The target is an EthD domain-containing protein from Streptomyces sp. NBC_00258.

Target sequence: MYKVIVFLKKRDGLSREEFVDYYENRHVPLILSMAPSPPIYRRNYLVPEGSASDGFDFDVMVEFGFADKAAHQEWVAQMDRPENRQQNDDDSPNLFHPDSLEIREYVLEEHITS

Starting minibinder sequence: MKYEFDGVEVEVEQLGKSISGKFVYTVLASKGKRKYFVQLLYPEELSDEELEELAKQGAENVKKPPPY

Predicted complex (target, then binder):
Amino acid sequence: MYKVIVFLKKRDGLSREEFVDYYENRHVPLILSMAPSPPIYRRNYLVPEGSASDGFDFDVMVEFGFADKAAHQEWVAQMDRPENRQQNDDDSPNLFHPDSLEIREYVLEEHITS
Amino acid sequence: MKYEFDGVEVEVEQLGKSISGKFVYTVLASKGKRKYFVQLLYPEELSDEELEELAKQGAENVKKPPPY
């Protein structure tokens, strides 16, 4: 499986409850209207660490899984269609910090115990 | 390797190999306070043209984040 994880920060002005509600009930349905869901599409919300964060200050880890790299490329191509990209560009500021946006994305070498 | 596109600074680095022997690349695009970082794995080394394309993609992503 081709796996990607992404760390993102919640925008100011949302409570954690509002962030989760908007993401699950507004943003995710918008994304899924653009193309079939990836086999894995998960929002893993991080609980605040307070002063112990040591510089790790992300609110969500979004997890994507595809059958292979080609399936991932096809999904990205659907997301990059102008109408889909515009809809995402319009919705993204409702969730993520427009002034100090920080995104960290990793393609994984996944190992699973079965 | 450093690039600049429309006022966006981008650095692409090759970091050696992953535990499975793939070539590891990082892209860091910066525009003001905005940052986009991605770590990518390839079975073969990227050409100069492919590295520039990664840098261009990073510059676009820091301006307009992909759908997540």

All structures and binding outcomes here are computational predictions, and none has been measured.

What does F37D do in the binder's fourth strand? It is predicted to impair binding. F37 pairs its backbone with the target's I103 and E105 and lays its ring against R104 and Y106. Aspartate keeps the backbone hydrogen bonds and still reaches R104, but loses Y106. A short, charged side chain probably covers this patch less well than an aromatic ring. The starting sequence remains the working design.

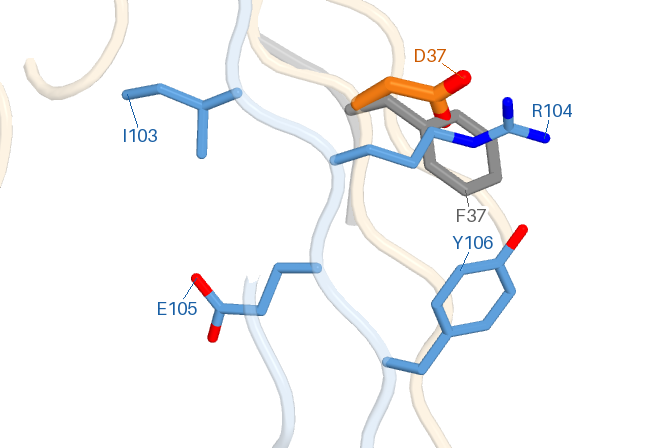
F37D beside the target's I103, R104, E105 and Y106, with the old side chain gray, the new one orange and target residues blue. Dashes in these pictures mark polar contacts in a single prediction; only those that persist from model to model count as bonds in the text.

How does Y68F, at the end of the binder's tail, compare? It is predicted to be harmless, with no gain either. Y68 sits in a pocket lined by the target's V6, L8, F64 and I103, while its backbone hydrogen-bonds to Y23 and Y41. Phenylalanine keeps all this and gives up only the hydrogen bond to the target's E105, so the hydroxyl appears dispensable. The mutation is not kept.

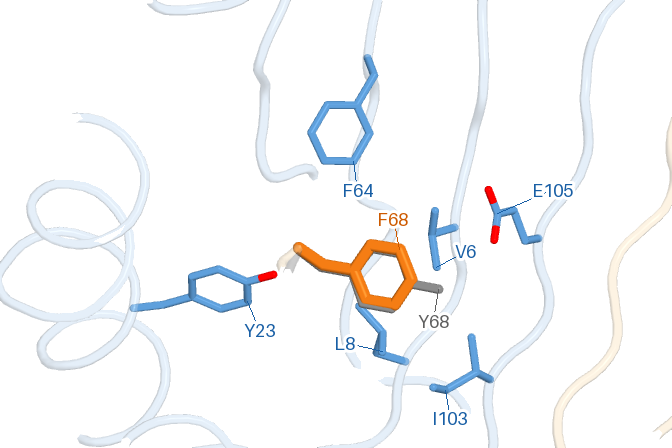
Y68F among the target's V6, L8, Y23, F64, I103 and E105.

What happens when S18Q, S20H and F37Y are made together? Computed binding stays about the same. Both binder serines lose their hydrogen bonds to the target's E109, although H20 rests against E109 and H111 and hydrogen-bonds to the latter. Y37 preserves the strand pairing and the contacts with the target's R104 and Y106. Gains and losses may cancel, and the working design is unchanged.

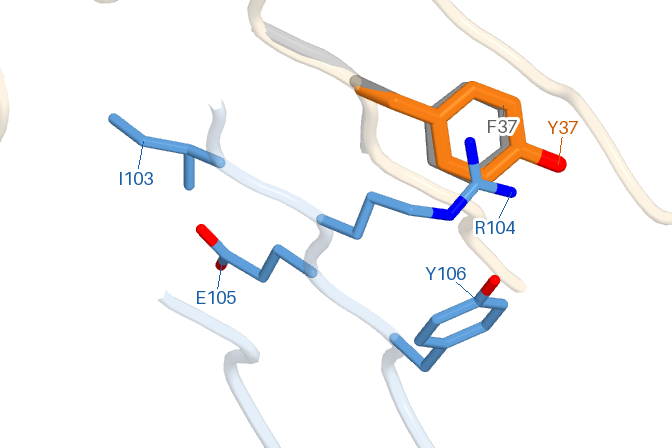
F37Y with the target's I103, R104, E105 and Y106.

What about K35N, in the binder's pairing strand? It is predicted to be neutral and is left behind. K35 holds the target's L101 and I103 through backbone hydrogen bonds. Asparagine retains these and adds a hydrogen bond to the target's E102, which suggests that the backbone does the main work here.

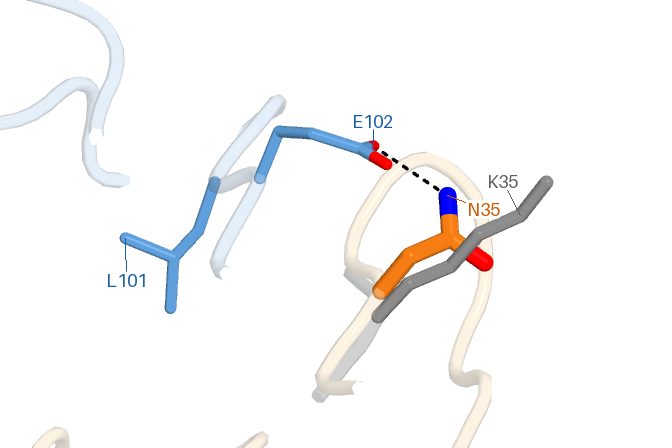
K35N near the target's L101 and E102.

What follows from P67Y in the binder's tail? Computed binding hardly moves. Proline touches the target's M79 and N88, whereas tyrosine also reaches W75, D80 and R85 and hydrogen-bonds to M79, D80 and R85. Meanwhile, the binder's P65 switches its backbone hydrogen bond from N88 to R85. The new polar contacts may only repay the cost of taking those groups out of water. The working design keeps its proline.

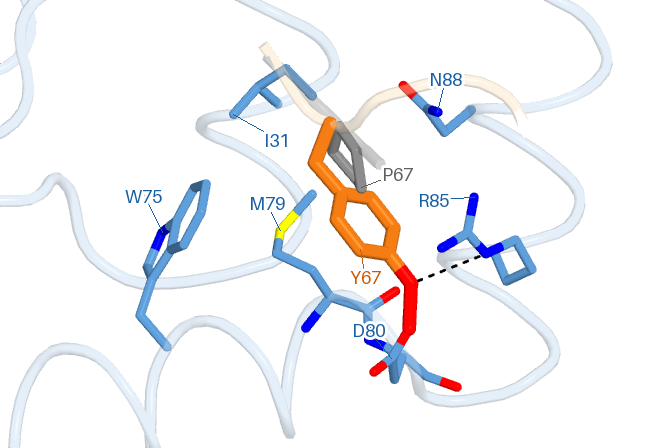
P67Y among the target's I31, W75, M79, D80, R85 and N88.

And P67L at the same position? This design is also predicted to bind about as well as the working design, and it is not adopted. Leucine keeps the target's M79 and N88 and adds R85. The binder's P65 shifts toward R85 and D89, and both it and the binder's R34 lose touch with the target's L101. The tail seems to exchange contacts without net benefit.

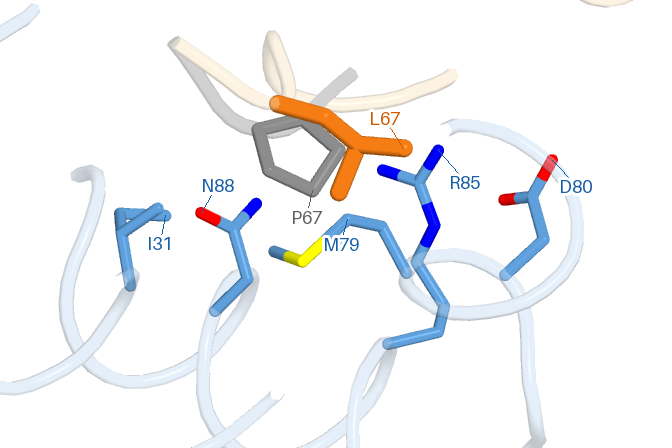
P67L with the target's I31, M79, D80, R85 and N88.

How does the binder fare with K22F, F37G and Y42Q? The combination is predicted to destabilize the complex and is dropped. Positions 22 and 42 only graze the target's E109 and K69, respectively, before and after. G37 still pairs with the target strand but has no side chain to lay against R104 and Y106. That loss is a plausible cause, consistent with F37D, though this design does not isolate it.

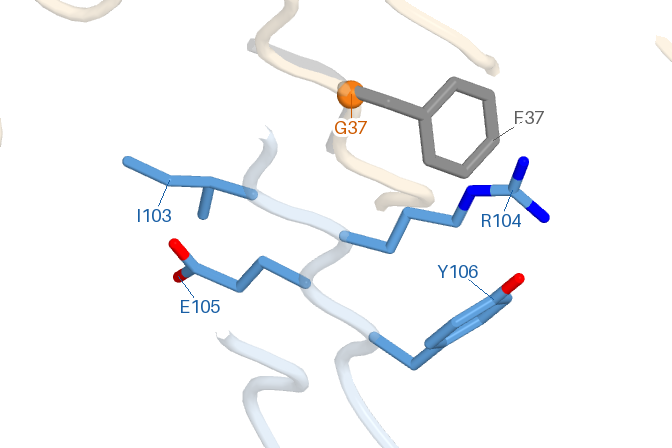
F37G beside the target's I103, R104, E105 and Y106.

What is the effect of K33V, V38R and Y68W together? Computed binding goes down, so none is carried forward. V33 gives up the lysine's contact with the target's S100, while R38 adds a salt bridge to E105, which valine merely touched. W68 meets the same pocket residues as tyrosine but lacks its hydrogen bond to E105. Y68F lost that bond without penalty, so crowding by the larger ring is a likelier explanation, although either of the other mutations could be responsible.

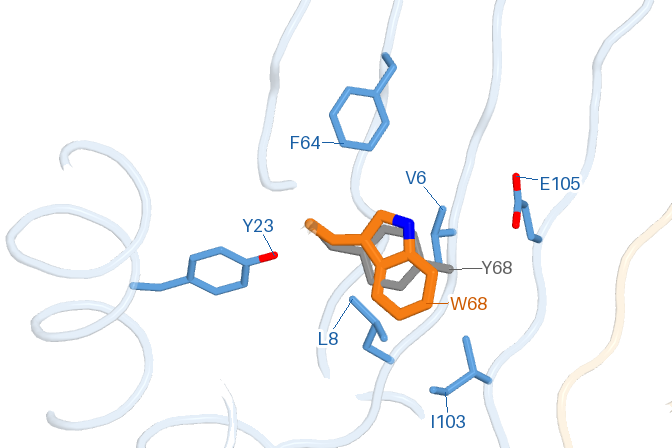
Y68W among the target's V6, L8, Y23, F64, I103 and E105.

What does R34Q change at the start of the binder's pairing strand? Predicted binding is much as before. Arginine hydrogen-bonds to the backbone of the target's P98 and leans against D99 and L101. Glutamine keeps that bond and the D99 contact, trading L101 for closer contact with P98. The positive charge appears unnecessary, but the working design stays as it is.

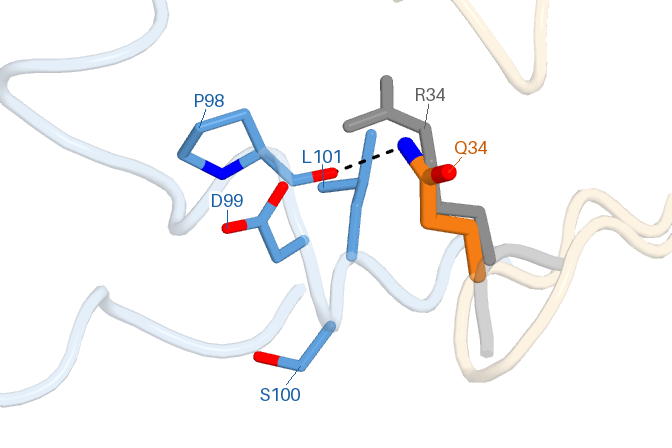
R34Q beside the target's P98, D99, S100 and L101.

How does S18A, in the binder's second strand, turn out? It is predicted to be harmless and no more than that. Serine's hydrogen bond to the target's E109 disappears, and alanine only brushes that residue. The bond seems to contribute little, perhaps because the binder's S20 also engages E109. The serine is retained.

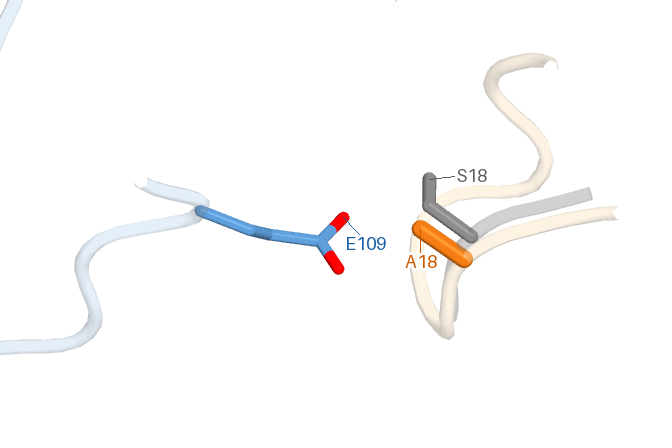
S18A next to the target's E109.

What happens with K64E in the binder's tail? The mutation is predicted to be harmful. Lysine forms a salt bridge with the target's D89, and its backbone hydrogen-bonds to R85. Glutamate loses both and places a negative charge near D89. Repulsion, together with the lost contacts, probably accounts for the decline, and the working design keeps K64.

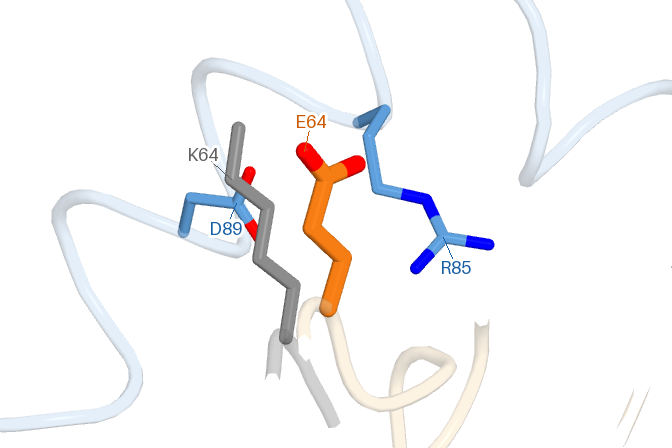
K64E near the target's R85 and D89.

What does K22S do in the binder's third strand? Computed binding holds steady. Lysine and serine alike make only glancing contact with the target's E109, so there is apparently little interaction to lose. The mutation is set aside.

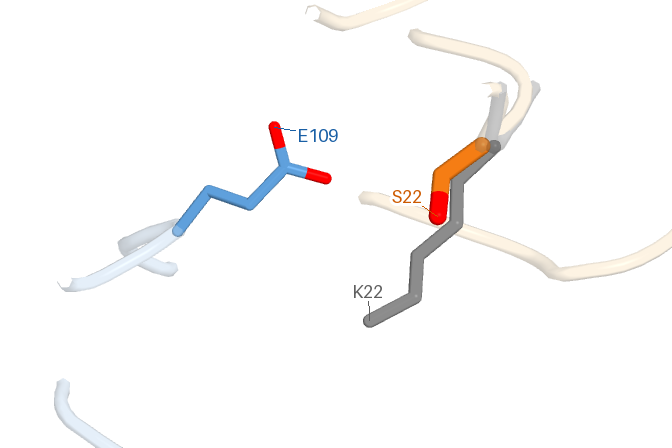
K22S near the target's E109.

What about N61D, in the binder's helix? It is predicted to impair binding and is discarded. Neither asparagine nor aspartate makes a lasting contact with the target, and the only other difference is that the binder's P65 now touches the target's I103. The contacts do not explain this result.

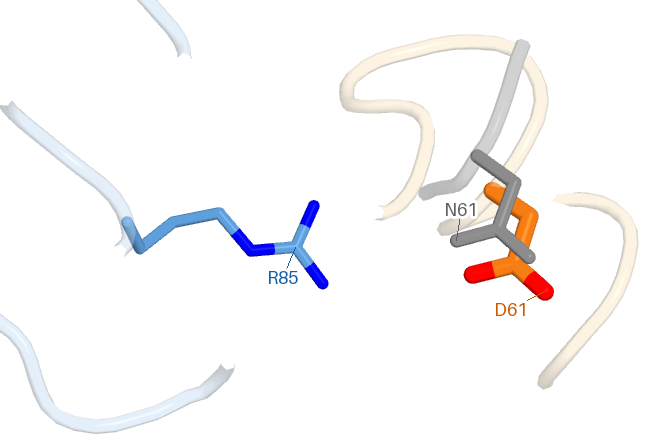
N61D with the target's R85.

How does P67F compare with the working design? It is predicted to improve binding. Phenylalanine keeps the proline's contacts with the target's M79 and N88 and extends to I31, M34, D80, N84 and R85. The backbones of the binder's P65 and P66 also gain hydrogen bonds to R85 and N88, respectively. Neither tyrosine nor leucine made steady contact with I31 and M34, so the benefit plausibly comes from a ring that reaches these nonpolar residues with no hydroxyl to accommodate. This becomes the working design.

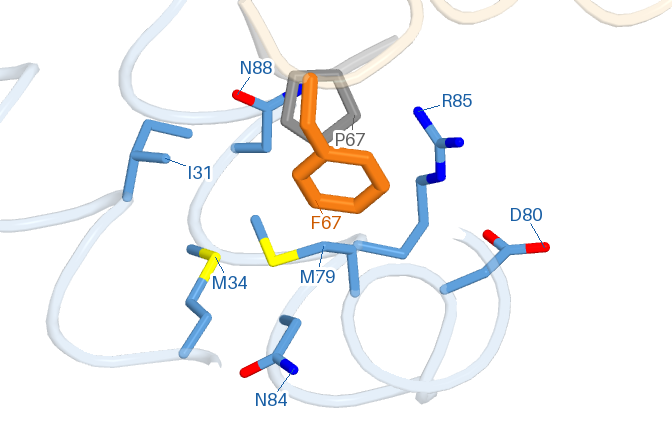
P67F among the target's I31, M34, M79, D80, N84, R85 and N88.

What results from adding I19P, D48E and Y68V? Computed binding goes up, and all these mutations enter the working design. P19 settles against the target's E109, which isoleucine only skimmed, while binder position 48 stays clear of the target. V68 keeps the backbone hydrogen bonds to the target's Y23 and Y41 and the contacts with V6 and L8, but exchanges F64, I103 and E105 for V62 and F96.

Nearby, the binder's P65 leaves the target's L101 for D89 and S92, and K64 lies close to the similarly charged R85. A compact terminal side chain may let the tail seat better beside F67, but no mutation can be credited on its own.

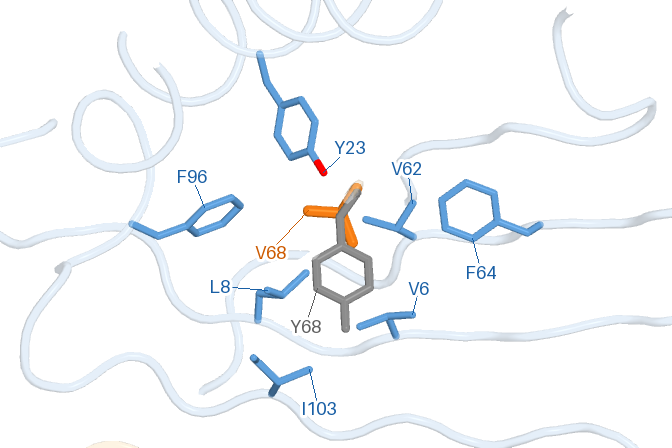
Y68V among the target's V6, L8, Y23, V62, F64, F96 and I103.

What does K35L do in this background? It is predicted to be neutral and is not taken up. Like the lysine, leucine pairs its backbone with the target's L101 and I103 and rests against E102. As with K35N, the identity of the side chain seems to matter little.

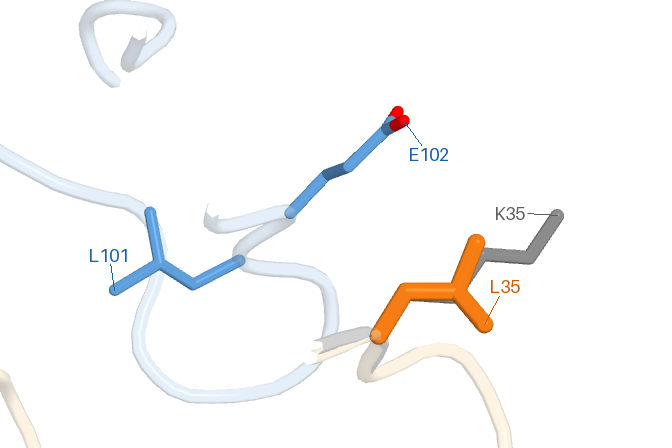
K35L beside the target's L101 and E102.

How do V38A, N61K and K64R act together? They leave computed binding about where it was. A38 loses most of the valine's contact with the target's E105, while K61 forms a salt bridge to it. R64 makes a salt bridge with the target's D89, which K64 no longer does in the working design, yet remains near the positive R85. The new charge pairs may be worth little or may be offset by the lost packing. The working design stands.

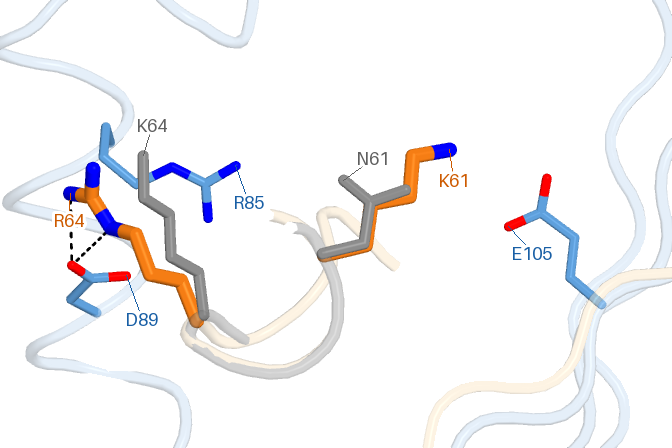
K64R and N61K with the target's R85, D89 and E105.

The best design overall carries I19P, D48E, P67F and Y68V, and is predicted to bind far better than the starting minibinder.

Final sequence: MKYEFDGVEVEVEQLGKSPSGKFVYTVLASKGKRKYFVQLLYPEELSEEELEELAKQGAENVKKPPFV

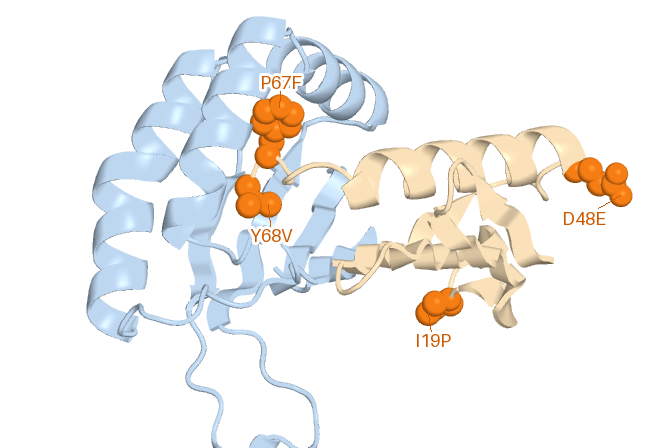
The final complex, with the target pale blue, the binder pale orange and side chains that differ from the start shown as orange spheres.

Against this target, the predictions favor a paired strand combined with a hydrophobic tail. Binder positions 35, 37 and 39 form backbone hydrogen bonds along the target's L101 to V107. Position 37 does best with an aromatic ring over R104 and Y106, whereas position 35 accepts charged, polar or nonpolar side chains. Positions 18, 22 and 34 also tolerate the replacements tried singly.

In the tail, the predictions favor phenylalanine at 67, reaching the target's I31, M34 and M79. Position 68 suits a hydrophobic side chain against the target's V6 and L8, with its backbone held by Y23 and Y41. The best design has valine there, though its separate contribution is unknown. Position 64 suits lysine or arginine near the target's D89.

The predictions argue against acidic residues at binder positions 37, 61 and 64, and less certainly against glycine at 37 and tryptophan at 68, which appear only in combinations. Extra hydrogen bonds and salt bridges do not reliably raise computed binding, and the clearest single gain accompanies better coverage of the target's nonpolar surface.